Biochemist: The target is a Streptomyces DNA primase/polymerase bifunctional N-terminal domain-containing protein, possibly just one domain of it: MLPAAQLASRPLNVKVGADFDIVVLPEEQARKAVDALAHCRPHPIGAAMARRSEWVLFLPPGSGLGAQWPTPARHFDSGTLQVPPLLTVCEEPRWVRLGNTVHGGRAYTAPLVLHPLLPLLG

The starting design is a 79-residue minibinder: HEEYFSKAFFKEYMKAIKELIKLIKKKEKSKDGLKKKFKPIIKKALKKAPKDGDDDYKKYLLEEADIAFNVLFPLLYNQ

Predicted starting complex, target first:
Amino acid sequence: MLPAAQLASRPLNVKVGADFDIVVLPEEQARKAVDALAHCRPHPIGAAMARRSEWVLFLPPGSGLGAQWPTPARHFDSGTLQVPPLLTVCEEPRWVRLGNTVHGGRAYTAPLVLHPLLPLLG
Amino acid sequence: HEEYFSKAFFKEYMKAIKELIKLIKKKEKSKDGLKKKFKPIIKKALKKAPKDGDDDYKKYLLEEADIAFNVLFPLLYNQ
Repeated sequence: MLPAAQLASRPLNVKVGADFDIVVLPEEQARKAVDALAHCRPHPIGAAMARRSEWVLFLPPGSGLGAQWPTPARHFDSGTLQVPPLLTVCEEPRWVRLGNTVHGGRAYTAPLVLHPLLPLLG
Repeated sequence: HEEYFSKAFFKEYMKAIKELIKLIKKKEKSKDGLKKKFKPIIKKALKKAPKDGDDDYKKYLLEEADIAFNVLFPLLYNQ
């Protein structure tokens, strides 16, 4: 389910840890993960936005309990995130994946797939 | 607003993944042979998953675990 902030007319601050957790990882690692999963249907990586050469991936809430995420990836279950509208001319932050499950994507990234993959992309 | 995982399930899942990685690297078993070992372990771990929405939620977790297996096997086996 996409955040209501994607449908807003301006960037909104949303709370992390309520309706979703996030994983932040370098753009290069994120792109490798997308490529490594290209054969999967639906694609296990869902909505993603980019900022400062990093991607923010949206995960179901509680996806980090009991596990460390492998560096350089970082998991957050609290804080505030500025989310841009879907149709934005702003370059920072910007959407790089929309996560639309109707068109073969996912709203949220699958943590059981992503977590064990990250150390192998190295 | 429920937890996506129980801590107990995720702990058991990570143990299963760790063992799977070791077995793939040994190259002593086929993909199908390893899947036959992996799936029962995941089904057992799902008994520790949260109860709410149970059948659809457990099906979803099984699907994610199956995707993880199919991704990890060729990545590690073809090294």

Where do they meet?

Structural biologist: Every structure and binding effect here is computed, not measured. The site is a largely hydrophobic helical stretch of the target, including Leu112, Val113, Pro116 and Leu120, with Leu37 and a loop around Leu65 nearby. The binder engages it through its opening loop and its first and third helices.

Biochemist: Should Y13R+E64Q+L76Q be considered a gain-of-binding mutant?

Structural biologist: No, it is predicted to lose binding badly. Binder Tyr13 and Glu64 start out hydrogen-bonded to the backbone of target Leu112, while binder Leu76 rests against target Leu120. The mutant cannot be placed reliably, and no single swap can be blamed.

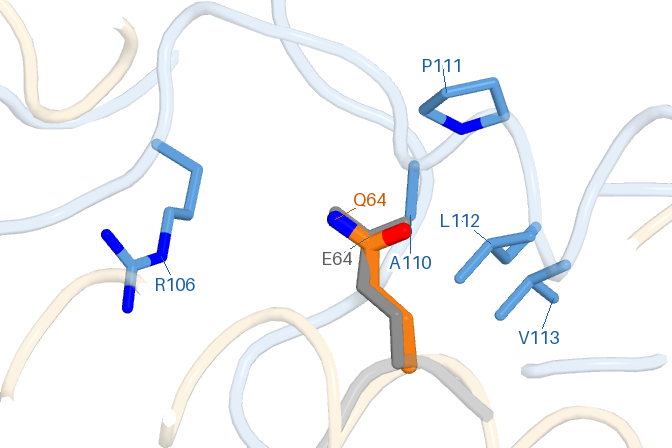
E64Q near target Ala110, Leu112 and Val113, with the old side chain gray, the new one orange and target residues blue. In every panel, a dashed line is a polar contact in that particular model; a bond that most other predictions lack is treated as absent in the text.

Biochemist: Does L72I cost us anything in binding?

Structural biologist: No cost; predicted binding holds. Leu72, in the binder's third helix, contacts target Pro116. Isoleucine stays hydrophobic and also reaches target Leu120, without clear benefit, so the starting design remains the running best.

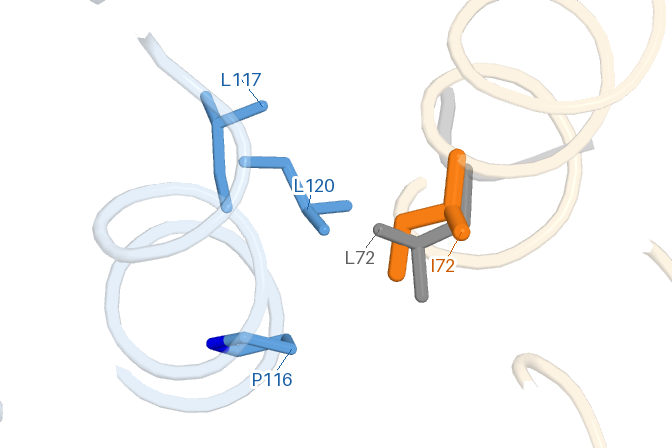
L72I beside target Pro116, Leu117 and Leu120.

Biochemist: Does V71N gain or lose affinity compared with the running best?

Structural biologist: It loses predicted affinity and is dropped. Either side chain at binder position 71 lies against target Leu37, but a leucine side chain offers asparagine's amide no hydrogen bond to replace those with water, which probably explains the loss.

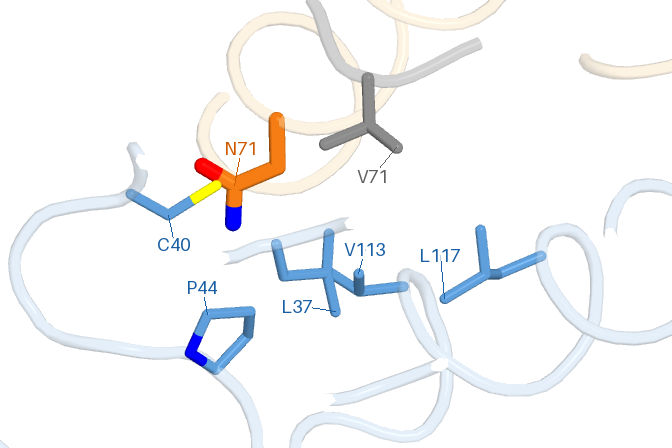
V71N among target Leu37, Cys40 and Val113.

Biochemist: Would Y4Q+E64H+L72I be a gain or a loss?

Structural biologist: Neither one, as modelled. Binder Tyr4 leans on target Pro60 and Pro111, whereas glutamine only grazes Pro60 and Pro61. Binder His64 loses the hydrogen bond to target Leu112 but adds contact with Val113. Binder Ile72 again reaches target Leu120, and binder Ile67 picks up target Cys40, Pro42 and Pro44. Gains and losses may cancel; nothing is kept.

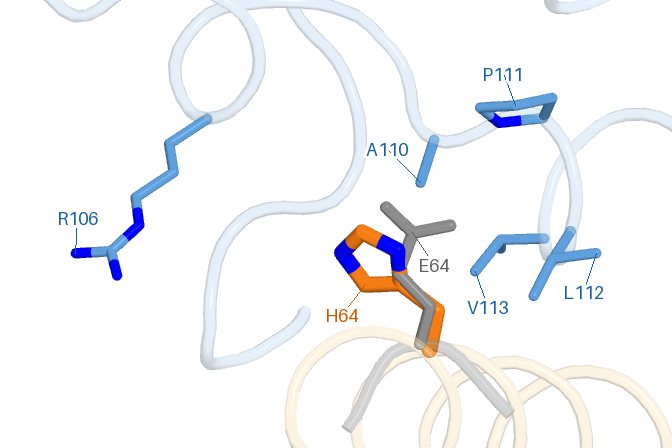
E64H near target Ala110, Leu112 and Val113.

Biochemist: Does E64D+L72I+L75I count as a gain-of-binding mutant?

Structural biologist: Yes, it gains predicted binding and becomes the running best. Binder Asp64 gives up glutamate's hydrogen bond to target Leu112 and forms a salt bridge with target Arg106. Binder Ile72 meets target Leu120 instead of Pro116, and position 75 skims target Leu117 and Leu120 before and after. The shorter acid may position its charge better, but the swaps come together, so the credit is uncertain.

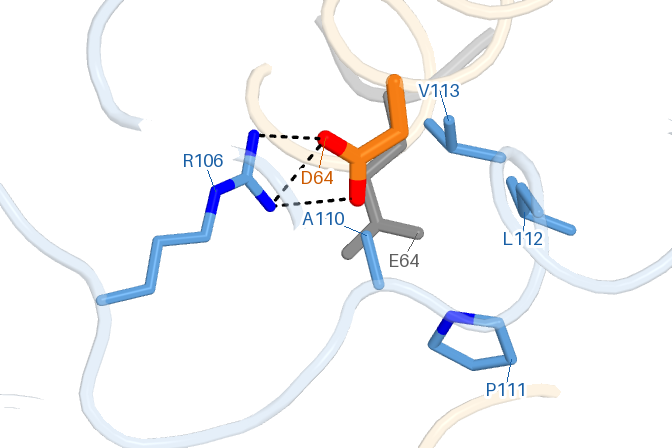
E64D with target Arg106, Leu112 and Val113.

Biochemist: Is there a binding cost to F10Y?

Structural biologist: None is predicted, nor any gain, so phenylalanine stays. Phe10, in the binder's first helix, contacts target Ala67, Leu112 and His115. Tyrosine keeps Leu112 and exchanges the others for target Leu65, apparently an even trade.

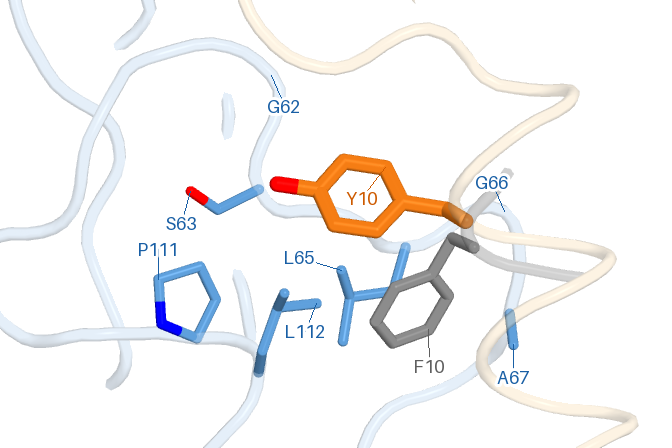
F10Y beside target Leu65, Ala67 and Leu112.

Biochemist: Explain whether Y4A gains or loses affinity.

Structural biologist: Neither; computed affinity is conserved, and the swap is not adopted. In the running best, binder Tyr4 touches target Pro60 and makes a backbone-to-backbone hydrogen bond with target Pro61. Alanine has no lasting contact, suggesting that this loop position contributes little.

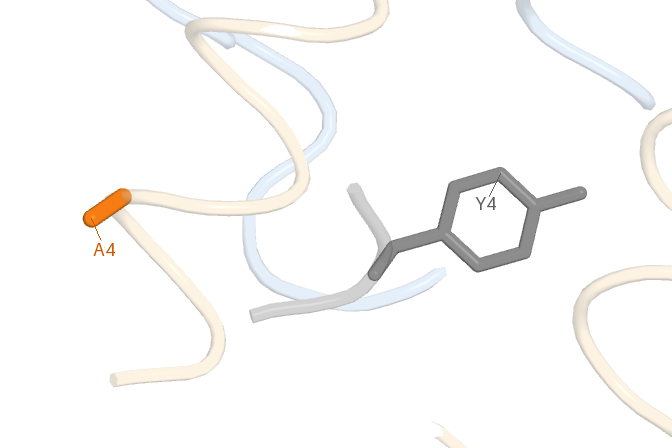
Y4A, with the old binder laid onto the new pose and no target residue close enough to draw.

Biochemist: Would F10Q be a gain or a loss for binding?

Structural biologist: A predicted gain, and it is carried forward. Binder Gln10 gives up the ring's contacts, lies against target Leu65 and hydrogen-bonds to the backbone of target Gly62 and Leu65. An amide can both donate and accept hydrogen bonds, which plausibly suits this loop's exposed backbone better than either aromatic residue. Binder Met14 also gains contact with target Leu65, and binder Ile75 settles against target Leu120.

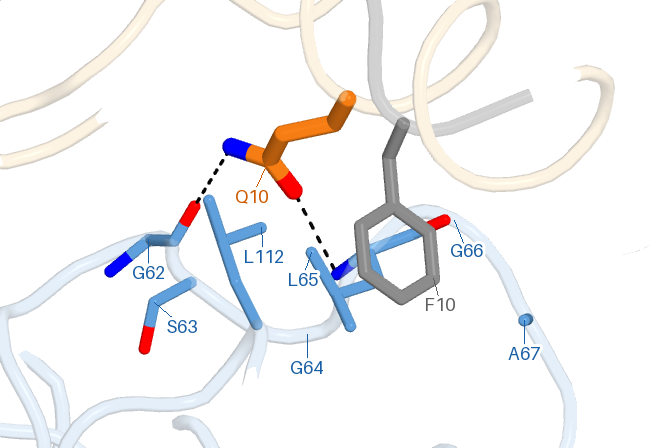
F10Q alongside target Gly62, Leu65 and Ala67.

Biochemist: Should I21F be considered a gain-of-binding swap?

Structural biologist: No, modelled binding falls sharply, so it is discarded. Neither residue at binder position 21 holds a contact with the target, yet the pose shifts. The contacts don't explain the loss; perhaps the larger ring disturbs the binder's own helix packing.

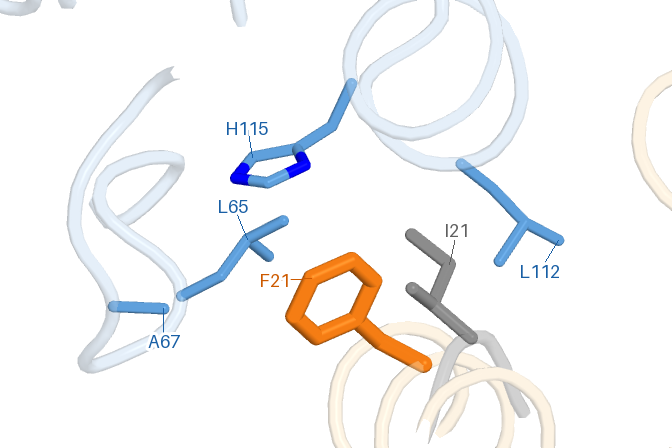
I21F, with the old binder laid onto the new pose and target Leu65, Ala67, Leu112 and His115 drawn.

Biochemist: Does Y13M cost us anything?

Structural biologist: Yes, a great deal of predicted binding, so tyrosine stays. Binder Tyr13 both presses against target Leu112 and hydrogen-bonds to its backbone. Methionine preserves only the nonpolar contact. That points to the hydroxyl's bond as important, though the ring's shape may matter too.

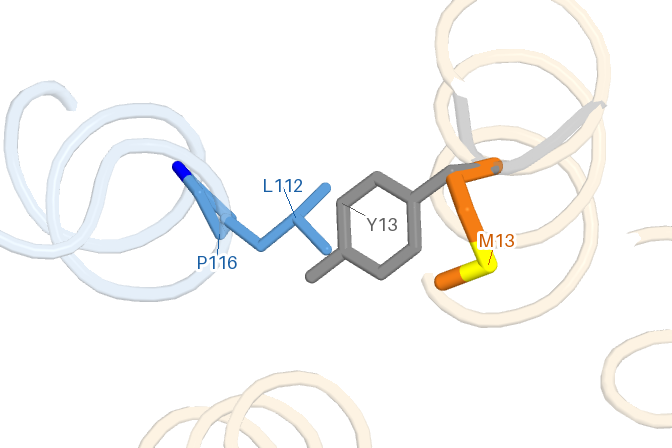
Y13M next to target Leu112 and Pro116.

Biochemist: Does K11R+M14L+I21F gain or lose affinity against the running best?

Structural biologist: It loses heavily in the prediction and is set aside. Of these binder residues, only Met14 has persistent contacts beforehand, with target Leu65, Ala67 and His115. No trustworthy arrangement emerges afterwards. I21F is the likeliest cause, given its effect alone.

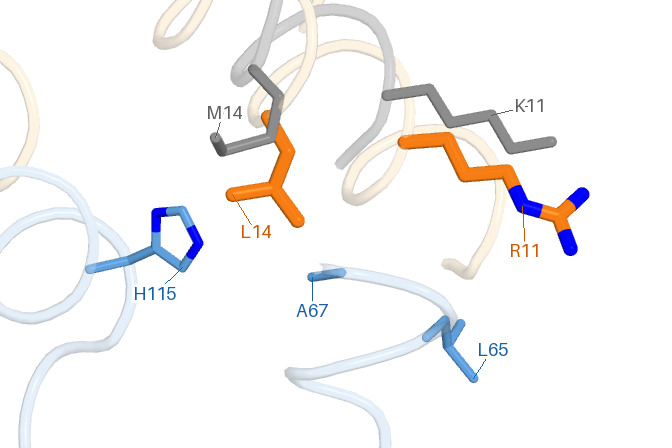
M14L and K11R, with target Leu65, Ala67 and His115.

Biochemist: Is K7A a gain or a loss?

Structural biologist: Neither one is predicted. Binder Lys7 only brushes target Gly62, and alanine loses even that, so there seems little to give up. The running best stands.

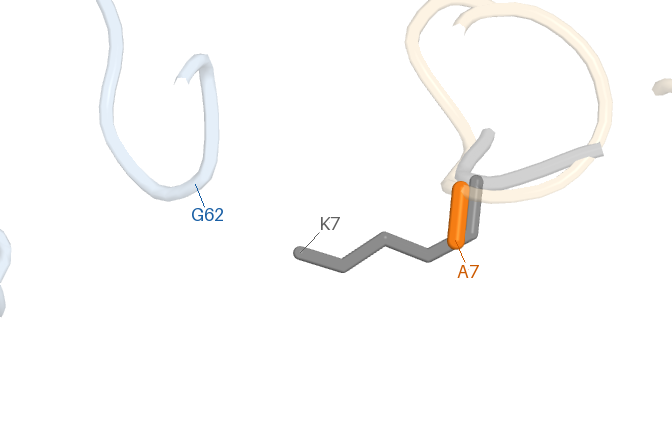
K7A near target Gly62.

Biochemist: Would you call F5I+M14L+D64N a gain-of-binding mutant?

Structural biologist: No, its computed effect is neutral, and it is not kept. Binder Ile5 retains target Ser63 and Pro111 but loses Leu65 and Leu112. Binder Leu14 keeps only target Leu65. Binder Asn64 loses the salt bridge to target Arg106 and picks up target Val113, which binder Ala68 no longer touches. The contacts don't explain why these losses are tolerated, and the result cautions against calling the salt bridge essential.

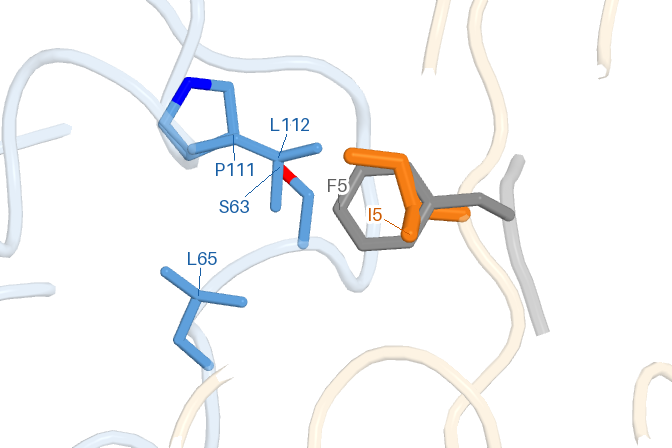
F5I among target Ser63, Leu65, Pro111 and Leu112.

Biochemist: Does A68W cost any binding?

Structural biologist: Yes, the predicted loss is large, so alanine stays. Binder Ala68 sits against target Val113, and with tryptophan there is no dependable model of the complex. Most likely, a space that fits a methyl group cannot take an indole ring.

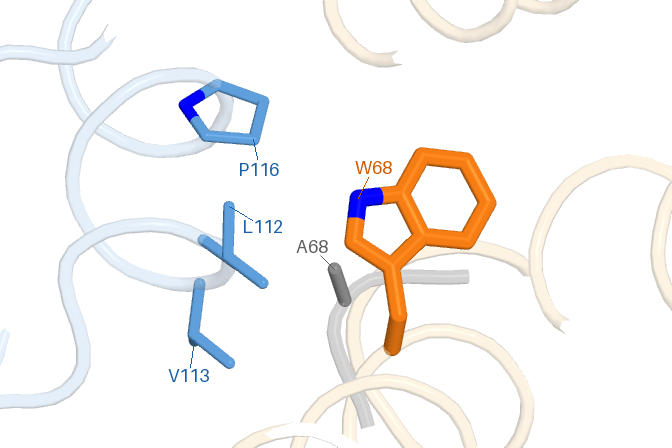
A68W beside target Leu112, Val113 and Pro116.

Biochemist: Explain whether E3I gains or loses affinity.

Structural biologist: Neither; expected affinity is conserved, and glutamate remains. In the running best, this binder loop position has no stable contact with the target, and isoleucine creates none.

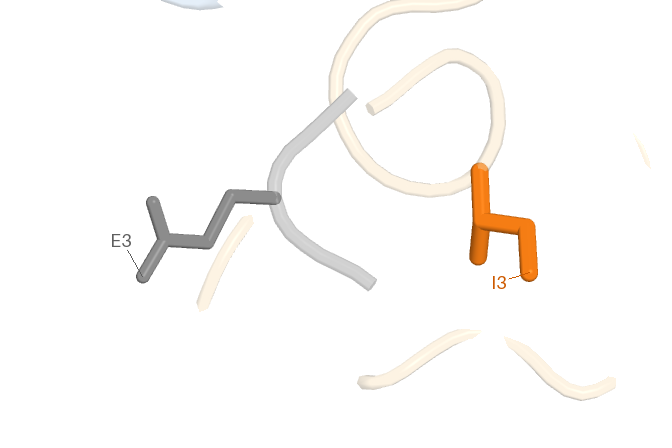
E3I, with the old binder laid onto the new pose and no target residue near enough to show.

Biochemist: Would K11R be a gain or a loss?

Structural biologist: Neither, by prediction, so lysine stays. Both residues give binder position 11 a positive charge, and neither engages the target consistently.

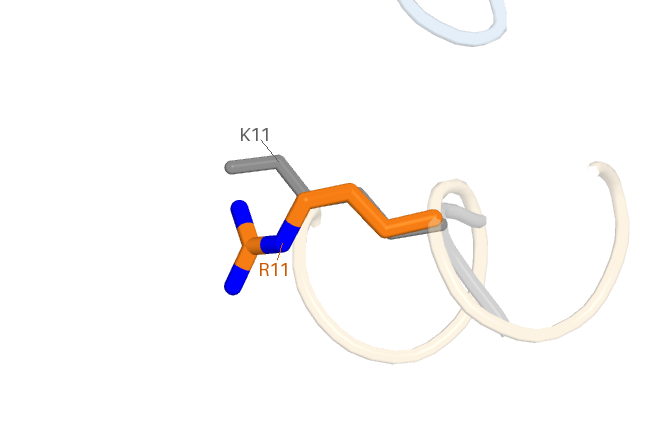
K11R, with no target residue within drawing range.

Biochemist: Which design comes out best overall?

Structural biologist: The one carrying F10Q+E64D+L72I+L75I, which has a confidently modelled interface and is predicted to bind far better than the start: HEEYFSKAFQKEYMKAIKELIKLIKKKEKSKDGLKKKFKPIIKKALKKAPKDGDDDYKKYLLEDADIAFNVIFPILYNQ

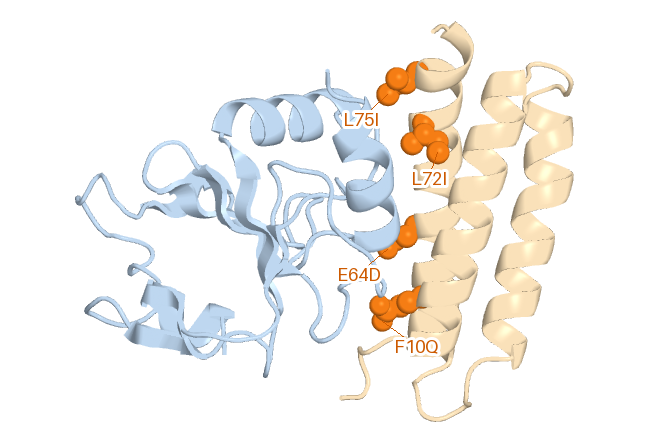
The whole final complex, with the target pale blue, the binder pale orange and side chains that differ from the start as orange spheres.

Biochemist: So what does this target want from a binder?

Structural biologist: The predictions favor hydrophobic cover for the target's helical patch, with polar groups placed where its backbone is available. Binder Phe5, Phe9, Tyr13 and Leu61 surround target Leu112, with the tyrosine also bonding to its backbone. Binder Ile67 and a small Ala68 meet target Val113, and a nonpolar Val71 meets target Leu37. Binder Ile17, Ile72, Ile75 and Leu76 cover the stretch around target Pro116 and Leu120.

At the target's Gly62 to Leu65 loop, they favor a hydrogen-bonding glutamine at binder position 10, with Met14 alongside. Aspartate at binder position 64 pairs with target Arg106, though its own contribution is never isolated. Binder positions 3, 4, 7 and 11 tolerate the swaps tried. What the predictions argue against in the binder is giving up Tyr13, putting a polar amide at 71, or adding a bulky ring at 68 or at 21, even though 21 makes no lasting contact with the target.